Design review of a minibinder against a Pseudomonadota lipocalin-like domain-containing protein

Target sequence: MFLSKRYSIFIVSIVCLSQHVSASAIEQPSIAGSWVLESYKVEDQATHHFIPAMGEHPTGRVIFTQDHRINFVLTGDNRSKTATTDTEKAALLDSVIAYTGMWSLKENQWCTDVESAWNPKWVGTQQCREFHIHGNTLDVLTPWRQMPNWPGITRSIITFKKDI

Starting binder, 82 residues: QVYFAGLGLRLDQLEDVDTEEQLEALARQFLEVYRYRRETNPFYAGLPALTFEEVRERFAEMKERFLAFKEEYGAGDYLAYQ

Co-folded model of the target and the binder:
Amino acid sequence: MFLSKRYSIFIVSIVCLSQHVSASAIEQPSIAGSWVLESYKVEDQATHHFIPAMGEHPTGRVIFTQDHRINFVLTGDNRSKTATTDTEKAALLDSVIAYTGMWSLKENQWCTDVESAWNPKWVGTQQCREFHIHGNTLDVLTPWRQMPNWPGITRSIITFKKDI
Amino acid sequence: QVYFAGLGLRLDQLEDVDTEEQLEALARQFLEVYRYRRETNPFYAGLPALTFEEVRERFAEMKERFLAFKEEYGAGDYLAYQ
């Protein structure tokens, strides 16, 4: 800590070299920016059928800032604009995914240290997702796995298009 | 099959169910949301009606499978349930 005045400039320069390399990468990182949701689908491995798990026209956005903040919001299709009963409110809660935190890169994944989320069980966890960028398209994938609520092996695929 | 779509249920809620009464309460809440969605959401309109017993039996099975899934993949893959 106190060792760091001039050698902190060099230790800070080594950290700043990481940050300078990261700052150069941060100026033009491939994932940084605003990405608008195009689709949310579940793929069945055996049949290759796609299920639009959040309906046909879900909406959302993920924003990765250059200073490593992430805001992720996704809302399913056909959300009622009125909600007075507990059933109506439950249906609205079950059709949203929303979280914020600090992002980092790890090979072909981004990881979020979650600070706020629609699901409280996520707060304080690290959520990592495999992603691929090709042109202005960001594909976000889960592993192939057998979900408790599906008879076969599936993965989820969330597709975004770059906005800014 | 039908409840497999996870409609009105976060699968991680099943780990908070300790008693048959809690399982039945969760299943009744799901069935209320499922019926509401069949009436109000075109994606769900073609899905079959379900009885409480069908939902309850499926949730008991899904709880066992969720606990096995959690042991295999860990608790961090919650986005996959949505």

The starting binder's second and fourth helices meet a target loop running from Arg145 to Asn149, and its third lies against target Thr87, Glu88 and Ala91. Binder Glu15 and Asp16 form salt bridges with target Lys121, while the binder's tail reaches target Tyr40, Ile97 and Trp122. All structures and binding effects here are model predictions, so experiments could show something different.

The starting binder serves as the first template, and its Leu9Phe/Tyr36Asp variant is predicted to be far less able to bind. No reliable pose emerges. Binder Leu9 only grazes target Asp94, but Tyr36 rests on target Thr87, Glu88 and Ala91. Aspartate would remove that ring and put a negative charge near Glu88, a plausible cause, though Phe9 may contribute.

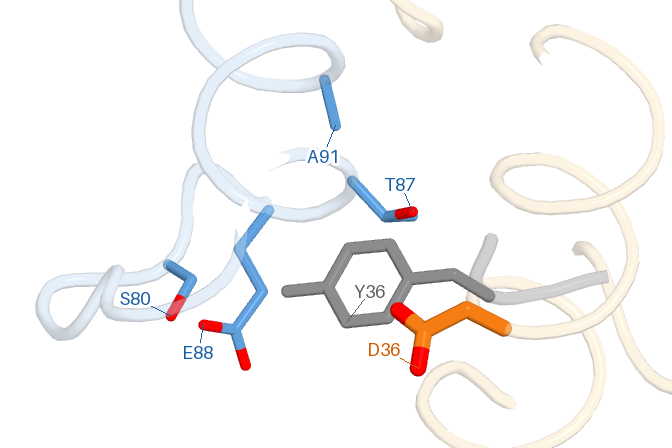
Tyr36Asp laid onto the earlier pose beside target Thr87, Glu88 and Ala91, with the old side chain gray, the new one orange and target residues blue. The close-ups each come from a single predicted structure, whose polar contacts are dashed; a bond that most other predictions lack is treated as absent in the text.

Modelling Glu15Arg/Phe69Val suggests much poorer binding, again without a dependable pose. Arginine replaces the acidic partner of target Lys121 with a like charge. Valine is probably too short to cover target Arg145, Met147 and Pro148 as binder Phe69 does. Either could explain the result.

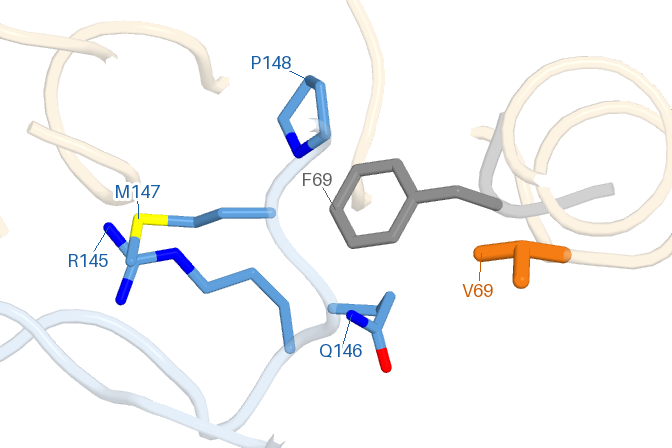
Phe69Val beside target Arg145, Gln146, Met147 and Pro148.

Ala80Phe/Gln82Leu is computed to enhance affinity and becomes the template. The pose shifts. Binder Phe80 keeps the alanine's contact with target Thr142 and adds Arg129, giving up Met147 and a backbone hydrogen bond to Arg145. Leu82 stays on target Ile97 but loses Trp118 and a backbone bond to Tyr40. Greasier tail residues may bury more surface, although the shift also brings binder Tyr3 onto target Pro151, so the credit cannot be assigned.

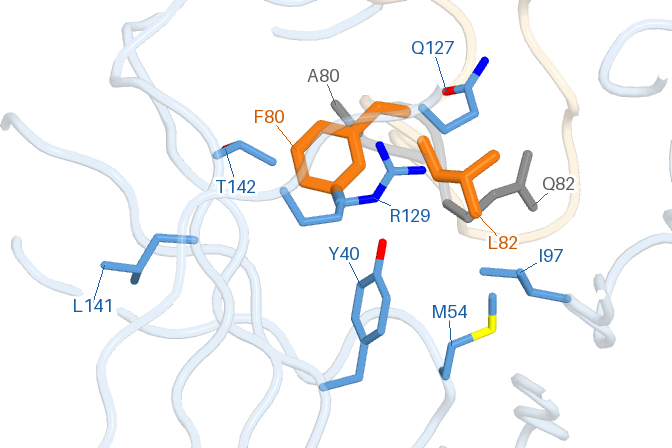
Ala80Phe/Gln82Leu near target Tyr40, Ile97, Arg129 and Thr142, with the old binder laid onto the new pose.

With Gly6Phe/Tyr81Trp, predicted binding rises, and both mutations are carried forward. Binder Phe6 makes a backbone hydrogen bond to target Asn149, which glycine only brushes. Nearby, binder Phe4 gains target Ile51 and Leu7 gains target Trp150. Trp81 retains target Thr142 but drops Arg145 and Met147. The benefit may therefore come from a better-seated first helix, since phenylalanine favors helix more than glycine does.

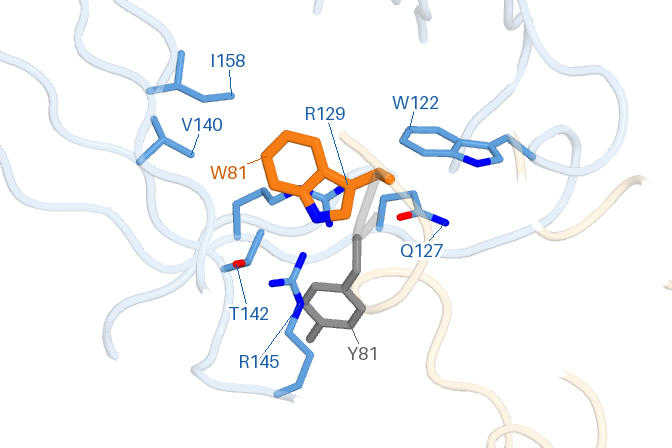
Tyr81Trp among target Trp122, Arg129, Thr142 and Arg145.

The Glu15Gln/Leu82Arg variant is expected to bind far less well, and its pose is unresolved. Glutamine keeps the size of binder Glu15 but cannot form its salt bridge with target Lys121. Arginine puts a charge where Leu82 touches hydrophobic target Ile97. Both substitutions at position 15 remove the acid, which suggests that it matters, but neither comes alone.

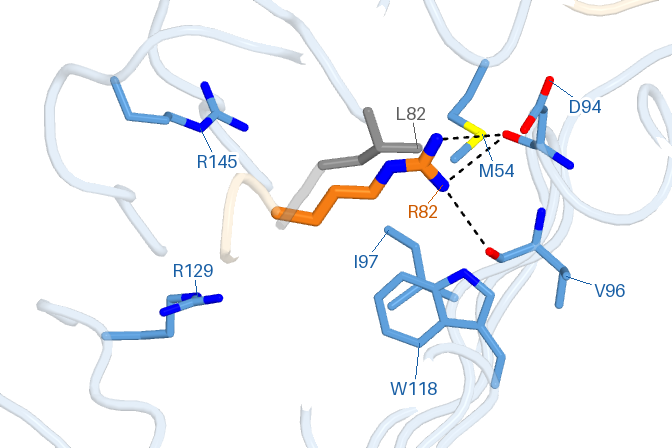
Leu82Arg near target Asp94, Ile97, Trp118 and Arg129.

Calculations on Tyr3Glu/Phe4Tyr suggest better binding, and this becomes the template. Binder Glu3 still lies on target Trp150 and Pro151, though no longer on Asn149, and Tyr4 keeps the ring contacts with target Ile51 and Trp150. In the tail, binder Trp81 takes over target Ile97 from Leu82. Glutamate can stabilize the start of a helix, but the contacts offer no clear explanation.

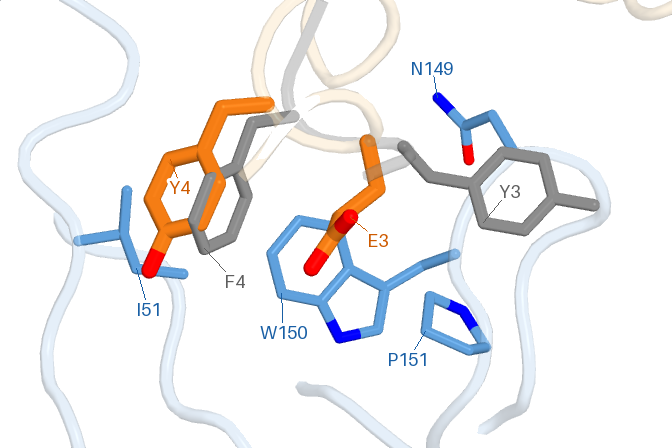
Tyr3Glu/Phe4Tyr beside target Ile51, Asn149, Trp150 and Pro151.

In the modelled complex, Asn41Asp/Phe43Lys sharply reduces affinity and yields no trustworthy pose. In the template, binder Asn41 touches target Asn78, and Phe43 covers target Ile51, Pro52 and Ala53. A charged, flexible lysine seems a poor match for that nonpolar patch, and Asp41 could be repelled by target Asp77.

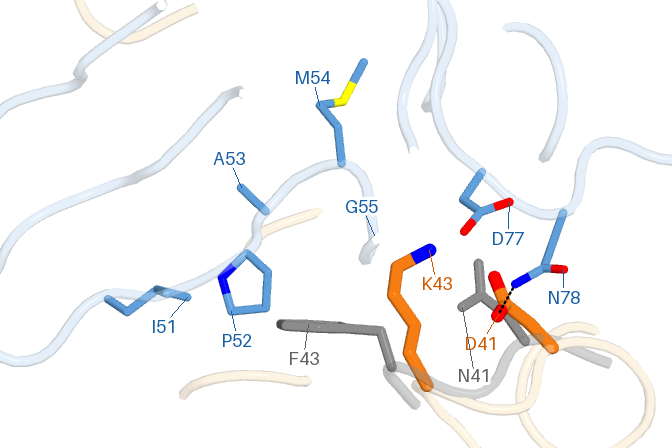
Asn41Asp/Phe43Lys near target Ile51, Pro52, Ala53, Asp77 and Asn78.

Leu9Phe/Phe43Lys sends predicted binding far below the template. In a shifted pose, binder Phe9 reaches target Asn149 and Trp150, where leucine has no lasting contact. Lys43 leaves the target's Ile51 patch, and binder Pro42 and Trp81 lose target Asn78 and Ile97, respectively. The new ring contacts apparently do not compensate. Each mutation has also appeared in another poor pair, so both remain suspect.

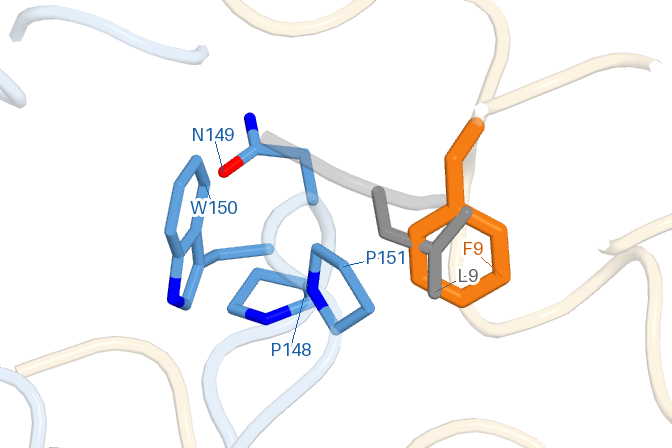
Leu9Phe beside target Pro148, Asn149, Trp150 and Pro151, with the old binder laid onto the new pose.

The Tyr36Trp/Arg58His variant is predicted to leave the binder much less able to hold the target. Binder Trp36 keeps target Thr87, Glu88 and Ala91 and adds Ser80, while position 58 stays off the interface. These contacts do not explain the drop. The site may suit tyrosine's particular size and hydroxyl, or Arg58 may support the binder's fold.

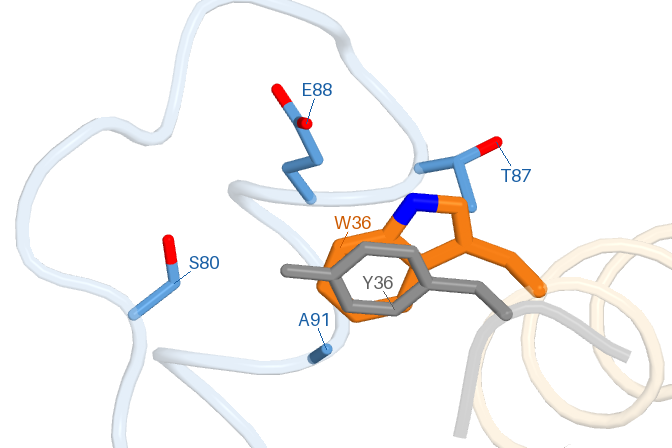
Tyr36Trp against target Ser80, Thr87, Glu88 and Ala91.

Modelling Thr51Ser/Phe66Tyr suggests essentially unchanged binding, so the template stays. Binder position 51 makes no steady contact with either residue, and Tyr66 sits on target Pro148 as phenylalanine does. Aromatic rings pack well on proline, and the extra hydroxyl seems tolerated.

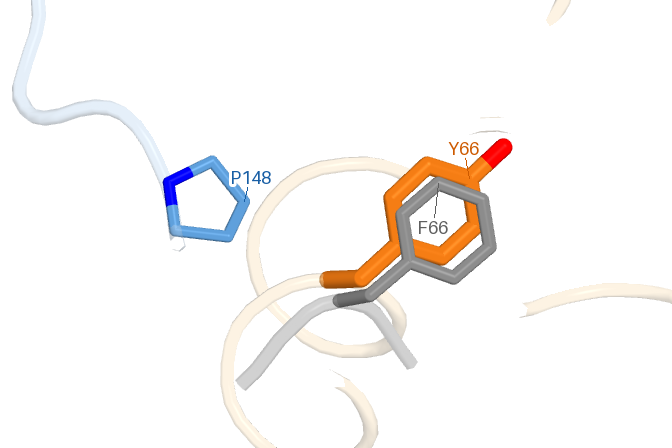
Phe66Tyr against target Pro148.

Leu11Tyr/Pro42Ser is computed to reduce affinity. Binder Tyr11 adds target Met147 to the leucine's contacts with Pro148 and Asn149, but Ser42 loses the proline's contact with target Asn78. Serine may loosen the binder loop that carries Phe43, or the larger ring may fit less comfortably than leucine.

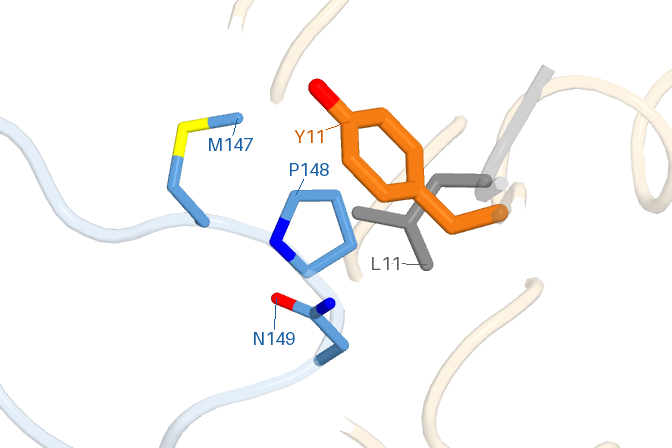
Leu11Tyr beside target Met147, Pro148 and Asn149.

For Leu14Phe/Val33Ile, predicted binding is about level with the template, which is retained. Binder position 14 remains away from the target. Ile33 keeps target Ala91 and trades Thr87 for Ala90, suggesting that a slightly larger aliphatic side chain serves equally well on this helix face.

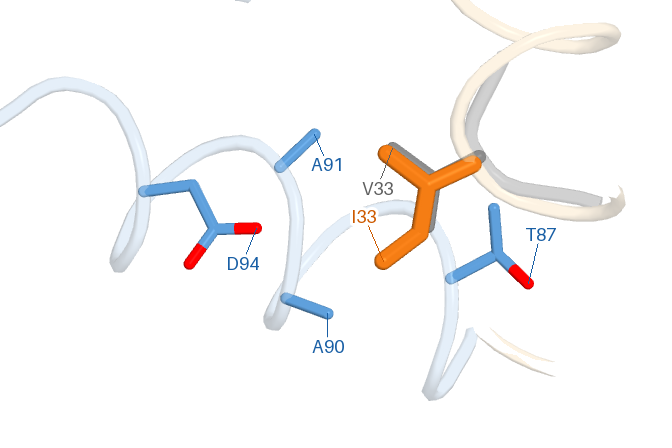
Val33Ile against target Thr87, Ala90, Ala91 and Asp94.

The Glu32Arg/Val33Ala variant is expected to bind less well. Binder position 32 only skims target Thr87 with either charge. Ala33 loses target Ala91 and scarcely reaches Thr87, and binder Arg37 loses its hydrogen bond to the Ala91 backbone. Reduced packing at position 33 is the likelier cause, though the charge reversal may also count.

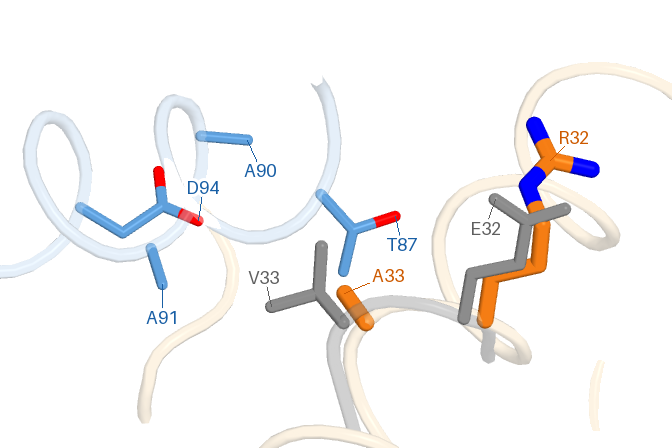
Glu32Arg/Val33Ala near target Thr87, Ala90, Ala91 and Asp94.

Calculations on Leu11Val/Asn41Asp suggest far poorer binding. Binder Val11 holds target Pro148 but loses Asn149. Asp41 gains a hydrogen bond to target Asn78, yet neighboring Pro42 loses that residue, and binder Trp81 loses target Ile97. Valine's shorter reach may be costly, but both variants containing Asp41 fare very poorly, so the added charge is also in question.

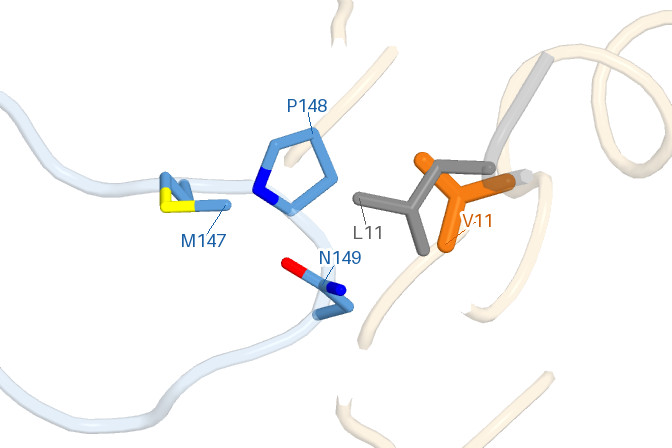
Leu11Val beside target Met147, Pro148 and Asn149.

In the modelled complex, Val33Leu/Trp81Tyr is roughly neutral for affinity and is not adopted. Binder Leu33 preserves the contacts with target Thr87 and Ala91. In this template, Trp81 sits among target Tyr40, Phe72, Ile97 and Trp122, whereas Tyr81 packs only on Ile97 and forms a backbone hydrogen bond to Tyr40. Either ring appears acceptable. Binder Arg37 again loses its bond to target Ala91, so that bond seems dispensable.

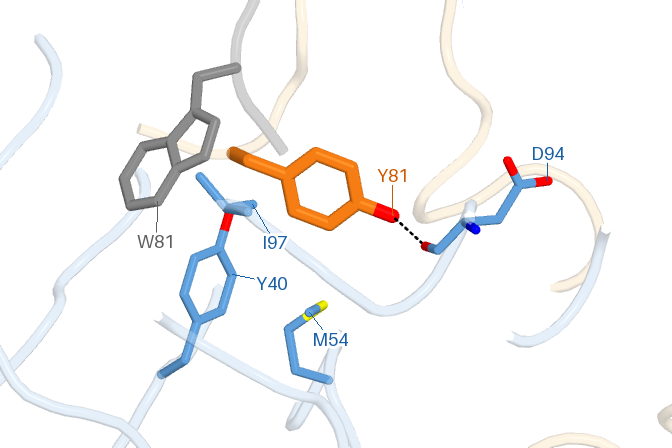
Trp81Tyr near target Tyr40, Met54, Asp94 and Ile97, with the old binder laid onto the new pose.

The best design carries Tyr3Glu/Phe4Tyr/Gly6Phe/Ala80Phe/Tyr81Trp/Gln82Leu. It has a confidently modelled interface and is predicted to bind far better than the starting binder.

Final sequence: QVEYAFLGLRLDQLEDVDTEEQLEALARQFLEVYRYRRETNPFYAGLPALTFEEVRERFAEMKERFLAFKEEYGAGDYLFWL

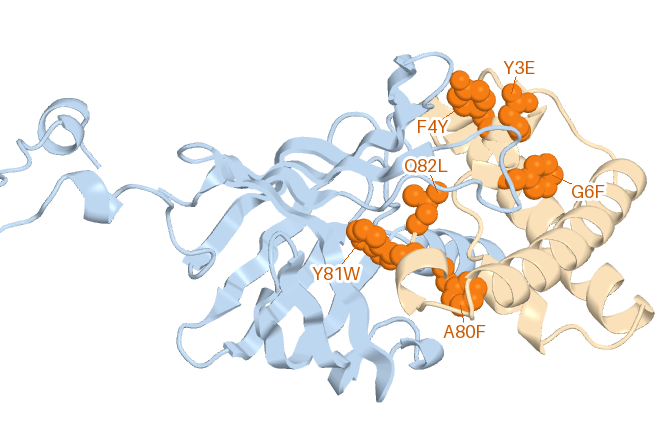
The final complex, with the target pale blue, the binder pale orange and side chains that differ from the start as orange spheres.

The predictions favor a binder that covers several nonpolar patches, though paired mutations leave each individual preference an inference. At the target loop from Met147 to Pro151, they favor leucine at binder position 11, phenylalanine or tyrosine at 66 and phenylalanine at 69. The first helix joins in through Tyr4, Leu7 and the backbone of Phe6. The target helix around Ala91 suits tyrosine at binder position 36 and valine, isoleucine or leucine at 33. Binder Phe43 covers target Ile51 to Ala53, with Asn41 and Pro42 against target Asn78. The tail does best with bulky hydrophobic residues, including a ring at 81 near target Ile97, and target Lys121 is best met by the binder acids Glu15 and Asp16.

The predictions argue against removing the acid at binder position 15, adding charge at 36, 41, 43 or 82, and shrinking 11, 33 or 69. Extra bulk also calls for caution, since variants with Phe9, Tyr11 or Trp36 reach more of the target and are still predicted to bind less well.